Designing a minibinder against gliding motility lipoprotein GldH

The target was gliding motility lipoprotein GldH, from Flavobacteriales.

Target sequence: MFRLKKSYFLLITLLLFSCGKPPVVQTLISNVDEVWWQDSALSVDVSILDTSNVYRVSFQLRHTSEYPYSNLFLFRYVLSETQTEYQDTVEITLSNGGSWIGKGIGALKTINLPYHQNGVKFPRPGNYRFVFYHGMRDEPLKGIKDLALVIDSENLIN

Starting binder sequence: GFLEELEAILEATGGDGDAAQRDLPALFAAYRPAYLELSEEERERERREVEAILRERMDPDDARWALKQYDRGVRPLPEEEIRRLFGQ

Co-folded model of the target and the binder:
Amino acid sequence: MFRLKKSYFLLITLLLFSCGKPPVVQTLISNVDEVWWQDSALSVDVSILDTSNVYRVSFQLRHTSEYPYSNLFLFRYVLSETQTEYQDTVEITLSNGGSWIGKGIGALKTINLPYHQNGVKFPRPGNYRFVFYHGMRDEPLKGIKDLALVIDSENLIN
Amino acid sequence: GFLEELEAILEATGGDGDAAQRDLPALFAAYRPAYLELSEEERERERREVEAILRERMDPDDARWALKQYDRGVRPLPEEEIRRLFGQ
Repeated sequence: MFRLKKSYFLLITLLLFSCGKPPVVQTLISNVDEVWWQDSALSVDVSILDTSNVYRVSFQLRHTSEYPYSNLFLFRYVLSETQTEYQDTVEITLSNGGSWIGKGIGALKTINLPYHQNGVKFPRPGNYRFVFYHGMRDEPLKGIKDLALVIDSENLIN
Repeated sequence: GFLEELEAILEATGGDGDAAQRDLPALFAAYRPAYLELSEEERERERREVEAILRERMDPDDARWALKQYDRGVRPLPEEEIRRLFGQ
């Protein structure tokens, strides 16, 4: 017996419309321009509408071939309007055995890295700001070009 | 505790920033959960103790770097900095 009431028709329509979401892609505007002061933040704004989703968060780092180290320390923050929602310190490996891990022809190398090992759920809808500071001893640090943030919905796989 | 681990790293590295560049950030990051359980008064006292140890054991540039690693490793961003970063 398949009498479609208005409720069932609306529910079916909503299920069809929620079948997948486009990825959210953000690119940092580099304020460092290959000169990155320890107190200068790189930041990306993200708007989150659906907190029931699990998101896959990654970032892309671009650096010159003249970057002087095999690694990069980052202090990472995720901010809402009033508080720090997440904070950590990570060490990024940029070269192995004298070879850059990042890809690219010429002087610019691009490396893609997960932001978090697992999927991420946001606690509330709204704007979030992802913030990066470098933790290297250099002041300023030379050779970092920019950073991009990529956010995608993991729920599309299930 | 934490201050003893800090002193141990500084002893083992001779207070040299290049030698300590992995161990200090790692110590501070691992310490953060315990730091967050401190009162504001306890946090301020600890910061003064950390700064004093760093300035005694490291040259000025390295001590300044290490104190920044501590601040960034353990502390939530101050509300003023959040407002500036969020553009308010």

Every structure and every change in binding described here was computed, and none was measured in an experiment.

Candidate 1. The edit was G to A at position 17, in the binder's second helix, and predicted affinity stayed about the same. Glycine had only grazed the target's R137, while alanine rested its methyl group against it. That small addition apparently counted for little, and the starting design remained the baseline.

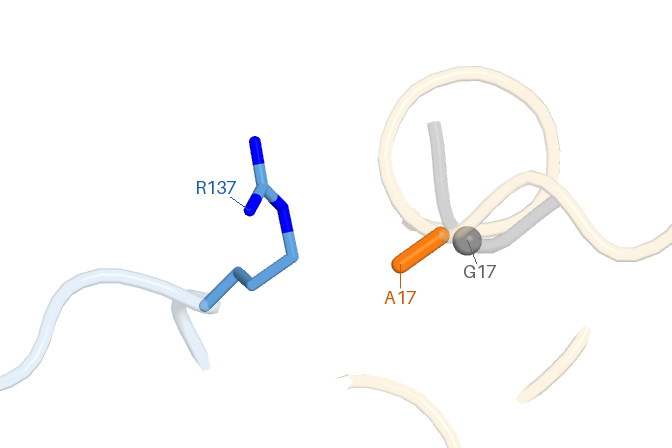
G to A at position 17 beside the target's R137, with the old side chain in gray, the new one in orange and target residues in blue. In every panel, a dashed line is a polar contact in that particular model; the text goes by what most predictions agree on, which may be fewer bonds.

Candidate 2. With L to R at position 77, in a binder loop, the design was expected to be a far weaker binder. Leucine had nestled against the target's Y77 and L79, but with arginine the complex could not be modelled reliably. A charged group was probably a poor match for that greasy patch, and the edit was dropped.

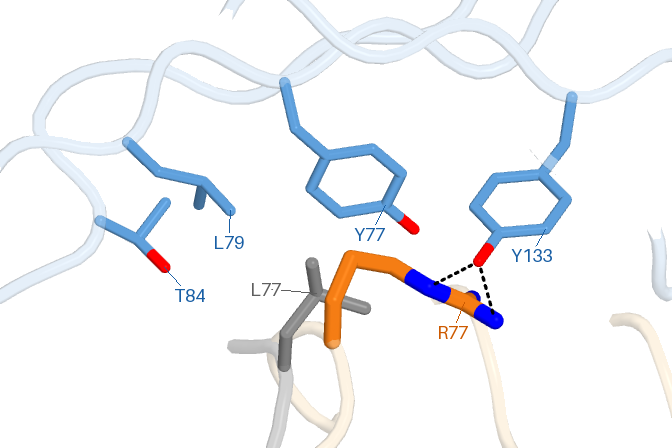
L to R at position 77, with the target's Y77, L79, T84 and Y133.

Candidate 3. Changing E to P at position 81, in the binder's fifth helix, sharply decreased predicted affinity. The glutamate had hydrogen-bonded to the target's Y133, and no dependable binding arrangement emerged without it. Proline cannot make that bond and can also distort a helix, so either effect may have contributed. The baseline kept its glutamate.

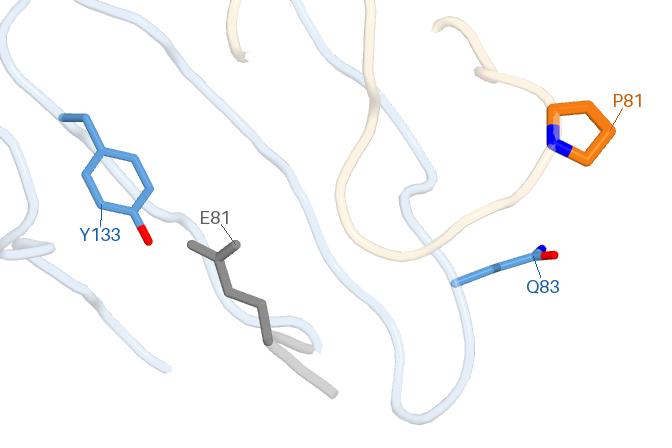
E to P at position 81, laid onto the earlier design's pose, with the target's Q83 and Y133.

Candidate 4. Predicted affinity decreased with A to H at position 29, in the second helix. Alanine had just brushed the target's T89. Histidine reached both D88 and T89, but the binder's R22 lost contact with the target's F73. The bulkier ring may have nudged the helix out of place, and it was not kept.

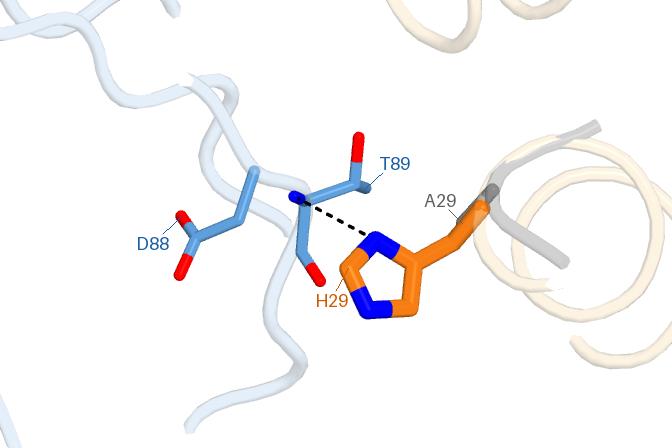
A to H at position 29, with the target's D88 and T89.

Candidate 5. The edit R to Q at position 72, in the fourth helix, gave what was expected to be a weaker binder. Arginine had formed a salt bridge with the target's D39, hydrogen-bonded to the backbone of Q38, and lain against F75 and Y133. Glutamine kept only the F75 contact and the bonds from its own backbone to the target's Y77 and Q87. It probably lacked the reach and charge for this site, so arginine stayed.

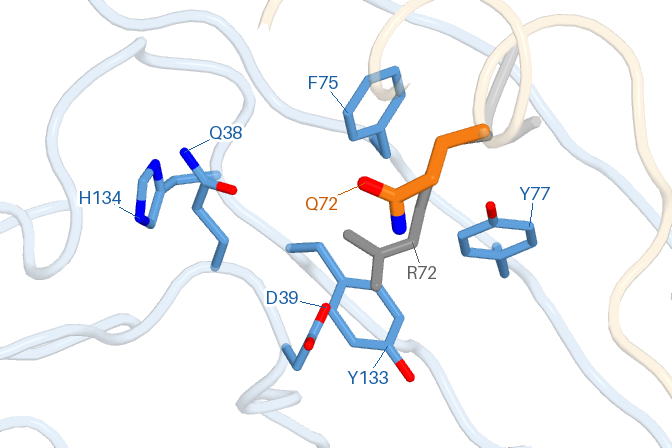
R to Q at position 72, with the target's Q38, D39, F75, Y77, Y133 and H134.

Candidate 6. Swapping L to N at position 77 caused a large decrease in predicted affinity. As with arginine, leucine's contacts with the target's Y77 and L79 gave way to a complex too uncertain to interpret. Asparagine is neutral and close to leucine in size, which suggested that the shared problem was the loss of a hydrophobic side chain. Leucine was retained.

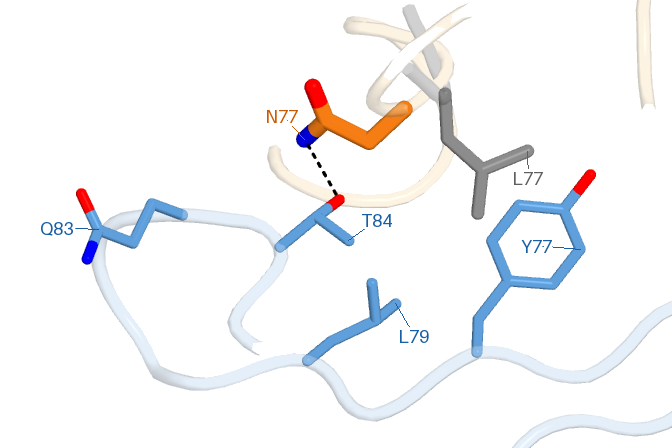
L to N at position 77, with the target's Y77, L79, Q83 and T84.

Candidate 7. After F to V at position 86, in the fifth helix, predicted affinity was essentially unchanged. Phenylalanine had spread across the target's L79, S80, E81, N127 and R129, whereas valine touched only L79. Elsewhere, the binder's Q21 gained contact with the target's R137. The ring's wider footprint may have mattered less than it appeared to, but the baseline stood.

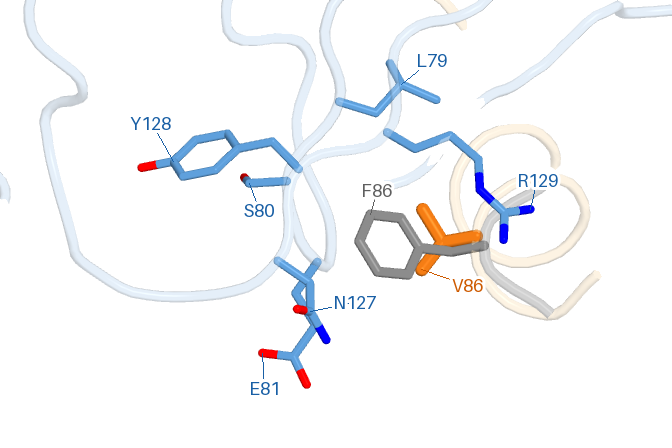
F to V at position 86, with the target's L79, S80, E81, N127, Y128 and R129.

Candidate 8. Two edits came together, R to T at position 32 and W to E at position 65, and the result was expected to be a much weaker binder. In the second helix, R32 had hydrogen-bonded to the target's Q87. In the fourth, W65 had leaned on the target's R137 and bonded to the backbone of G135. The variant had no trustworthy placement on the target. Neither edit could be blamed individually, and both were discarded.

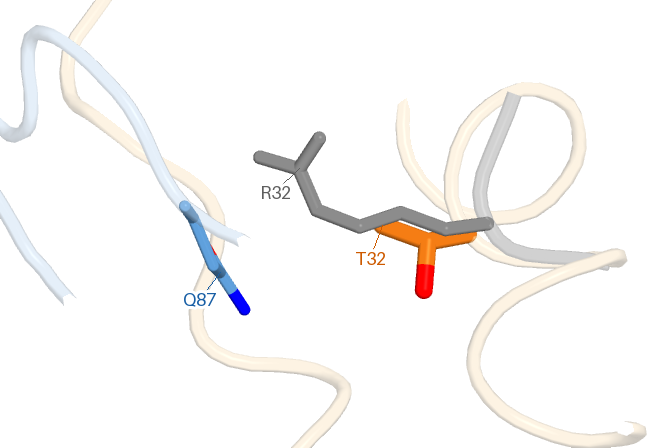
R to T at position 32, laid onto the earlier design's pose, with the target's Q87.

Candidate 9. Replacing R with Y at position 72 decreased predicted affinity. Tyrosine lay against the target's F75, Y77 and Y133 and hydrogen-bonded to D39, but gave up the salt bridge and the bond to the Q38 backbone. As with glutamine, the binder's R22 also came away from the target's F73. Aromatic contact apparently could not replace arginine's combination of length, charge and hydrogen bonding, so the baseline held.

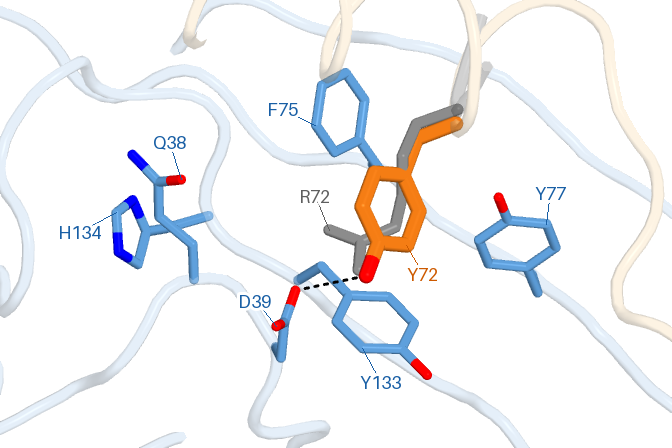
R to Y at position 72, with the target's Q38, D39, F75, Y77, Y133 and H134.

Candidate 10. Pairing R to T at position 75, in the loop, with L to E at position 85, in the fifth helix, produced a steep decrease in predicted affinity. The contacts did not explain it. T75 kept the backbone bond to the target's Q87, while E85 kept the L79 contact and the backbone bond to R129, and now also lay against R129. Placing a charge beside the target's hydrophobic L79 may have been costly, but the edits were not tested separately. Neither was carried forward.

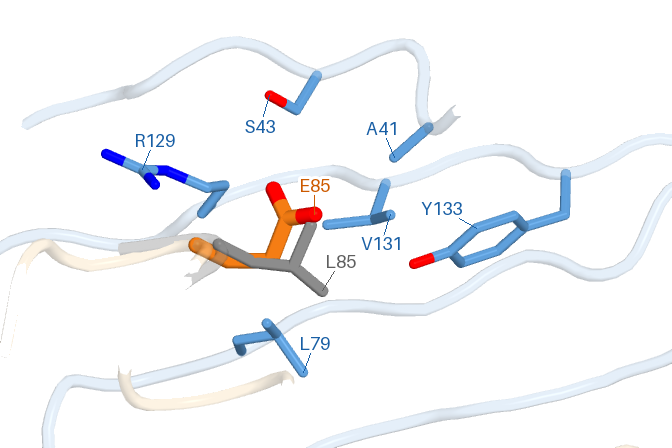
L to E at position 85, with the target's A41, S43, L79, R129, V131 and Y133.

Candidate 11. With P to I at position 25, in the second helix, the design was expected to be a stronger binder. Proline had made no consistent contact, whereas isoleucine settled against the target's F73. The binder's Q21 also reached F73 and bonded to the backbone of the target's G135, a bond that W65 lost. Covering an aromatic ring with a hydrophobic side chain probably helped, and removing a proline may have steadied the helix. This became the baseline.

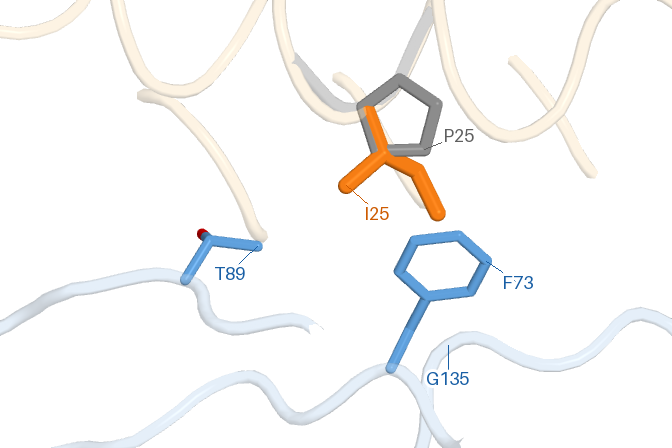
P to I at position 25, with the target's F73, T89 and G135.

Candidate 12. The edit Q to L at position 69, in the fourth helix, left predicted affinity about level with the new baseline. Glutamine had touched the target's F75, and leucine touched G135 as well. Nearby, the binder's W65 gained contact with the target's M136, but R72 lost its bond to the Q38 backbone. Gains and losses may have cancelled, and the edit was not adopted.

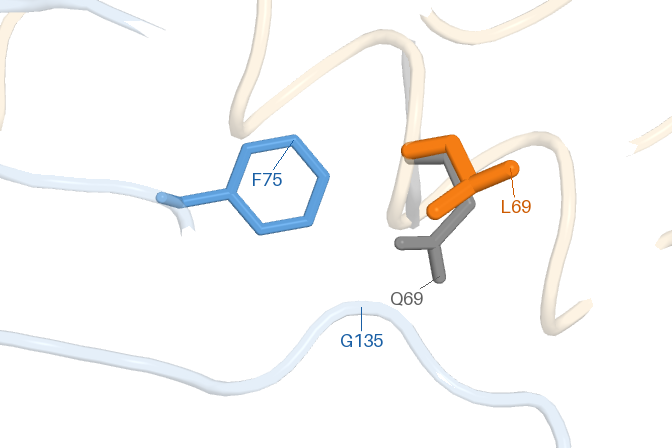
Q to L at position 69, with the target's F75 and G135.

Candidate 13. Predicted affinity decreased steeply with G to K at position 73, in the fourth helix. Glycine had skimmed the target's F75, Q87 and T89. Lysine pressed against F75 and T89 and hydrogen-bonded to the latter, but the binder's D18, Q21 and R22 each lost an interaction with the target. A long, charged side chain in this tight space probably pushed the neighboring helix away. The baseline was unchanged.

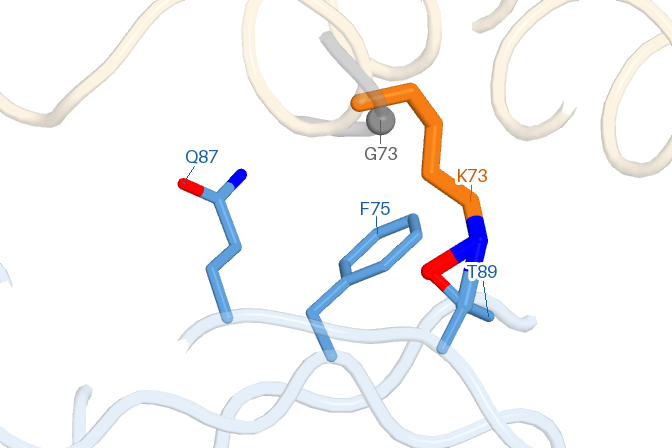
G to K at position 73, with the target's F75, Q87 and T89.

Candidate 14. Changing Q to M at position 69 increased predicted affinity. Methionine added the target's G135 to glutamine's F75 contact, and the binder's W65 regained its bond to the G135 backbone. Leucine had touched the same residues without benefit, so hydrophobicity alone did not explain the gain. Methionine's flexible, unbranched chain may simply have fitted better. It joined I25 in the baseline.

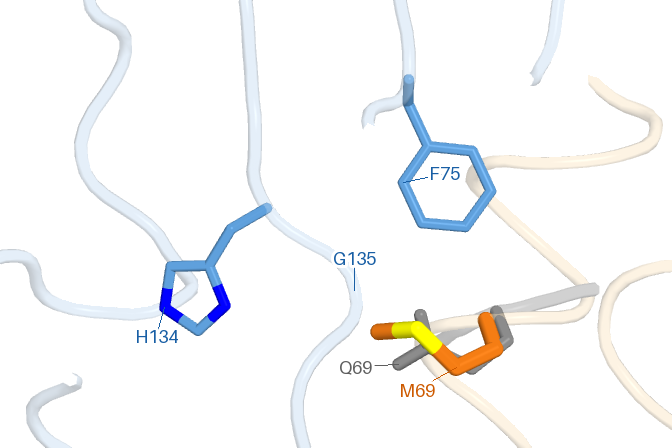
Q to M at position 69, with the target's F75, H134 and G135.

Candidate 15. The edit K to L at position 68, in the fourth helix, made little difference to predicted affinity. Lysine had hydrogen-bonded to the target's Q38 and formed a salt bridge with D39, whereas leucine merely rested against Q38. The binder's R72 also lost its D39 bridge while gaining contact with the target's Y77. Those bridges therefore seemed dispensable here, suggesting that R72 offered more than charge alone. The baseline kept lysine.

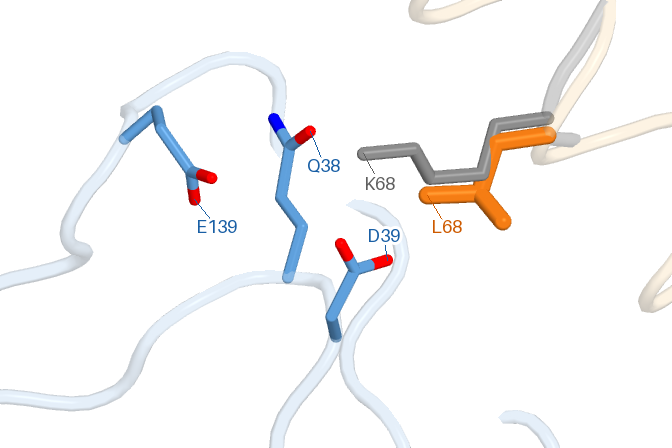
K to L at position 68, with the target's Q38, D39 and E139.

Candidate 16. Combining D to Y at position 18, in the second helix, with G to S at position 73 gave what was expected to be a stronger binder. Aspartate's salt bridge with the target's R137 gave way to a tyrosine ring lying against R137 and D138, and the binder's Q21 switched its hydrogen bond from the G135 backbone to that of R137. Serine, like glycine, only skimmed the target's F75, Q87 and T89. Aromatic rings often pair well with arginine, but neither edit was tested alone, so the credit could not be divided. Both were kept.

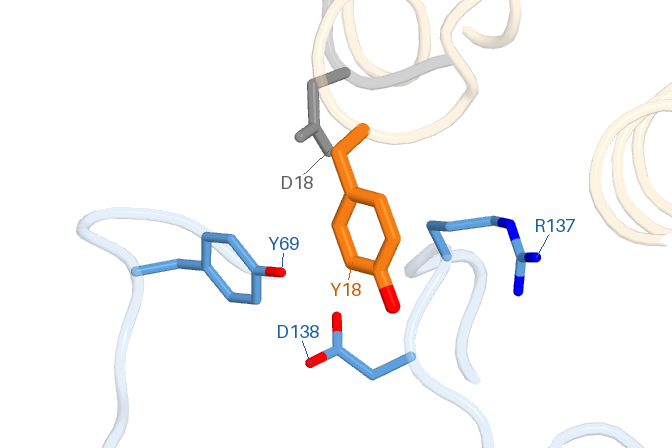
D to Y at position 18, with the target's Y69, R137 and D138.

Candidate 16 was the best design overall, carrying Y18, I25, M69 and S73. Its interface was modelled with confidence, and it was expected to be a far stronger binder than the starting design.

Final binder sequence: GFLEELEAILEATGGDGYAAQRDLIALFAAYRPAYLELSEEERERERREVEAILRERMDPDDARWALKMYDRSVRPLPEEEIRRLFGQ

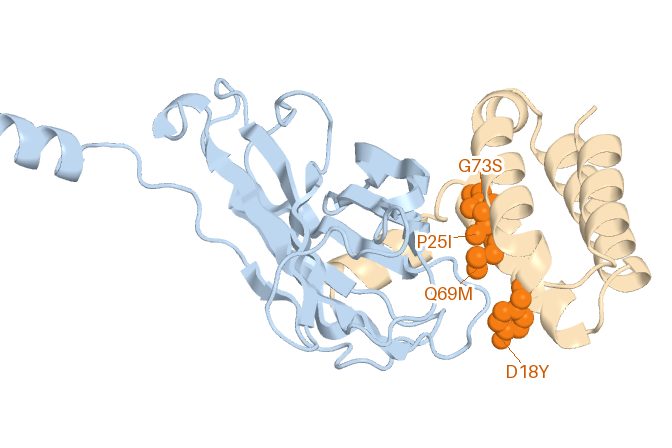
The whole final complex, with the target in pale blue, the binder in pale orange and the side chains that differ from the start as orange spheres.

The predictions favored hydrophobic cover for the target's strands: isoleucine at binder position 25 against F73, methionine at 69 against F75, and leucine at 77 against Y77. At binder position 72 they preferred arginine, spanning the target's Q38, D39, F75 and Y133, to glutamine or tyrosine. Around the target's R137, the best design used Y18, W65 and an acidic D62, although none was tested individually. The binder's R32, E81, R75 and L85 also seemed worth preserving, with the caveat that they were changed only in pairs or to proline. Positions 17, 68 and 86 tolerated the alternatives tried.

The predictions argued against polar or charged side chains at binder position 77, proline at 81, and bulky residues at 29 and 73, where alanine and serine fitted. Extra contacts at those tight positions came with losses elsewhere, so the favored approach was to cover the target's aromatic surface while keeping side chains small where the helices approached it closely.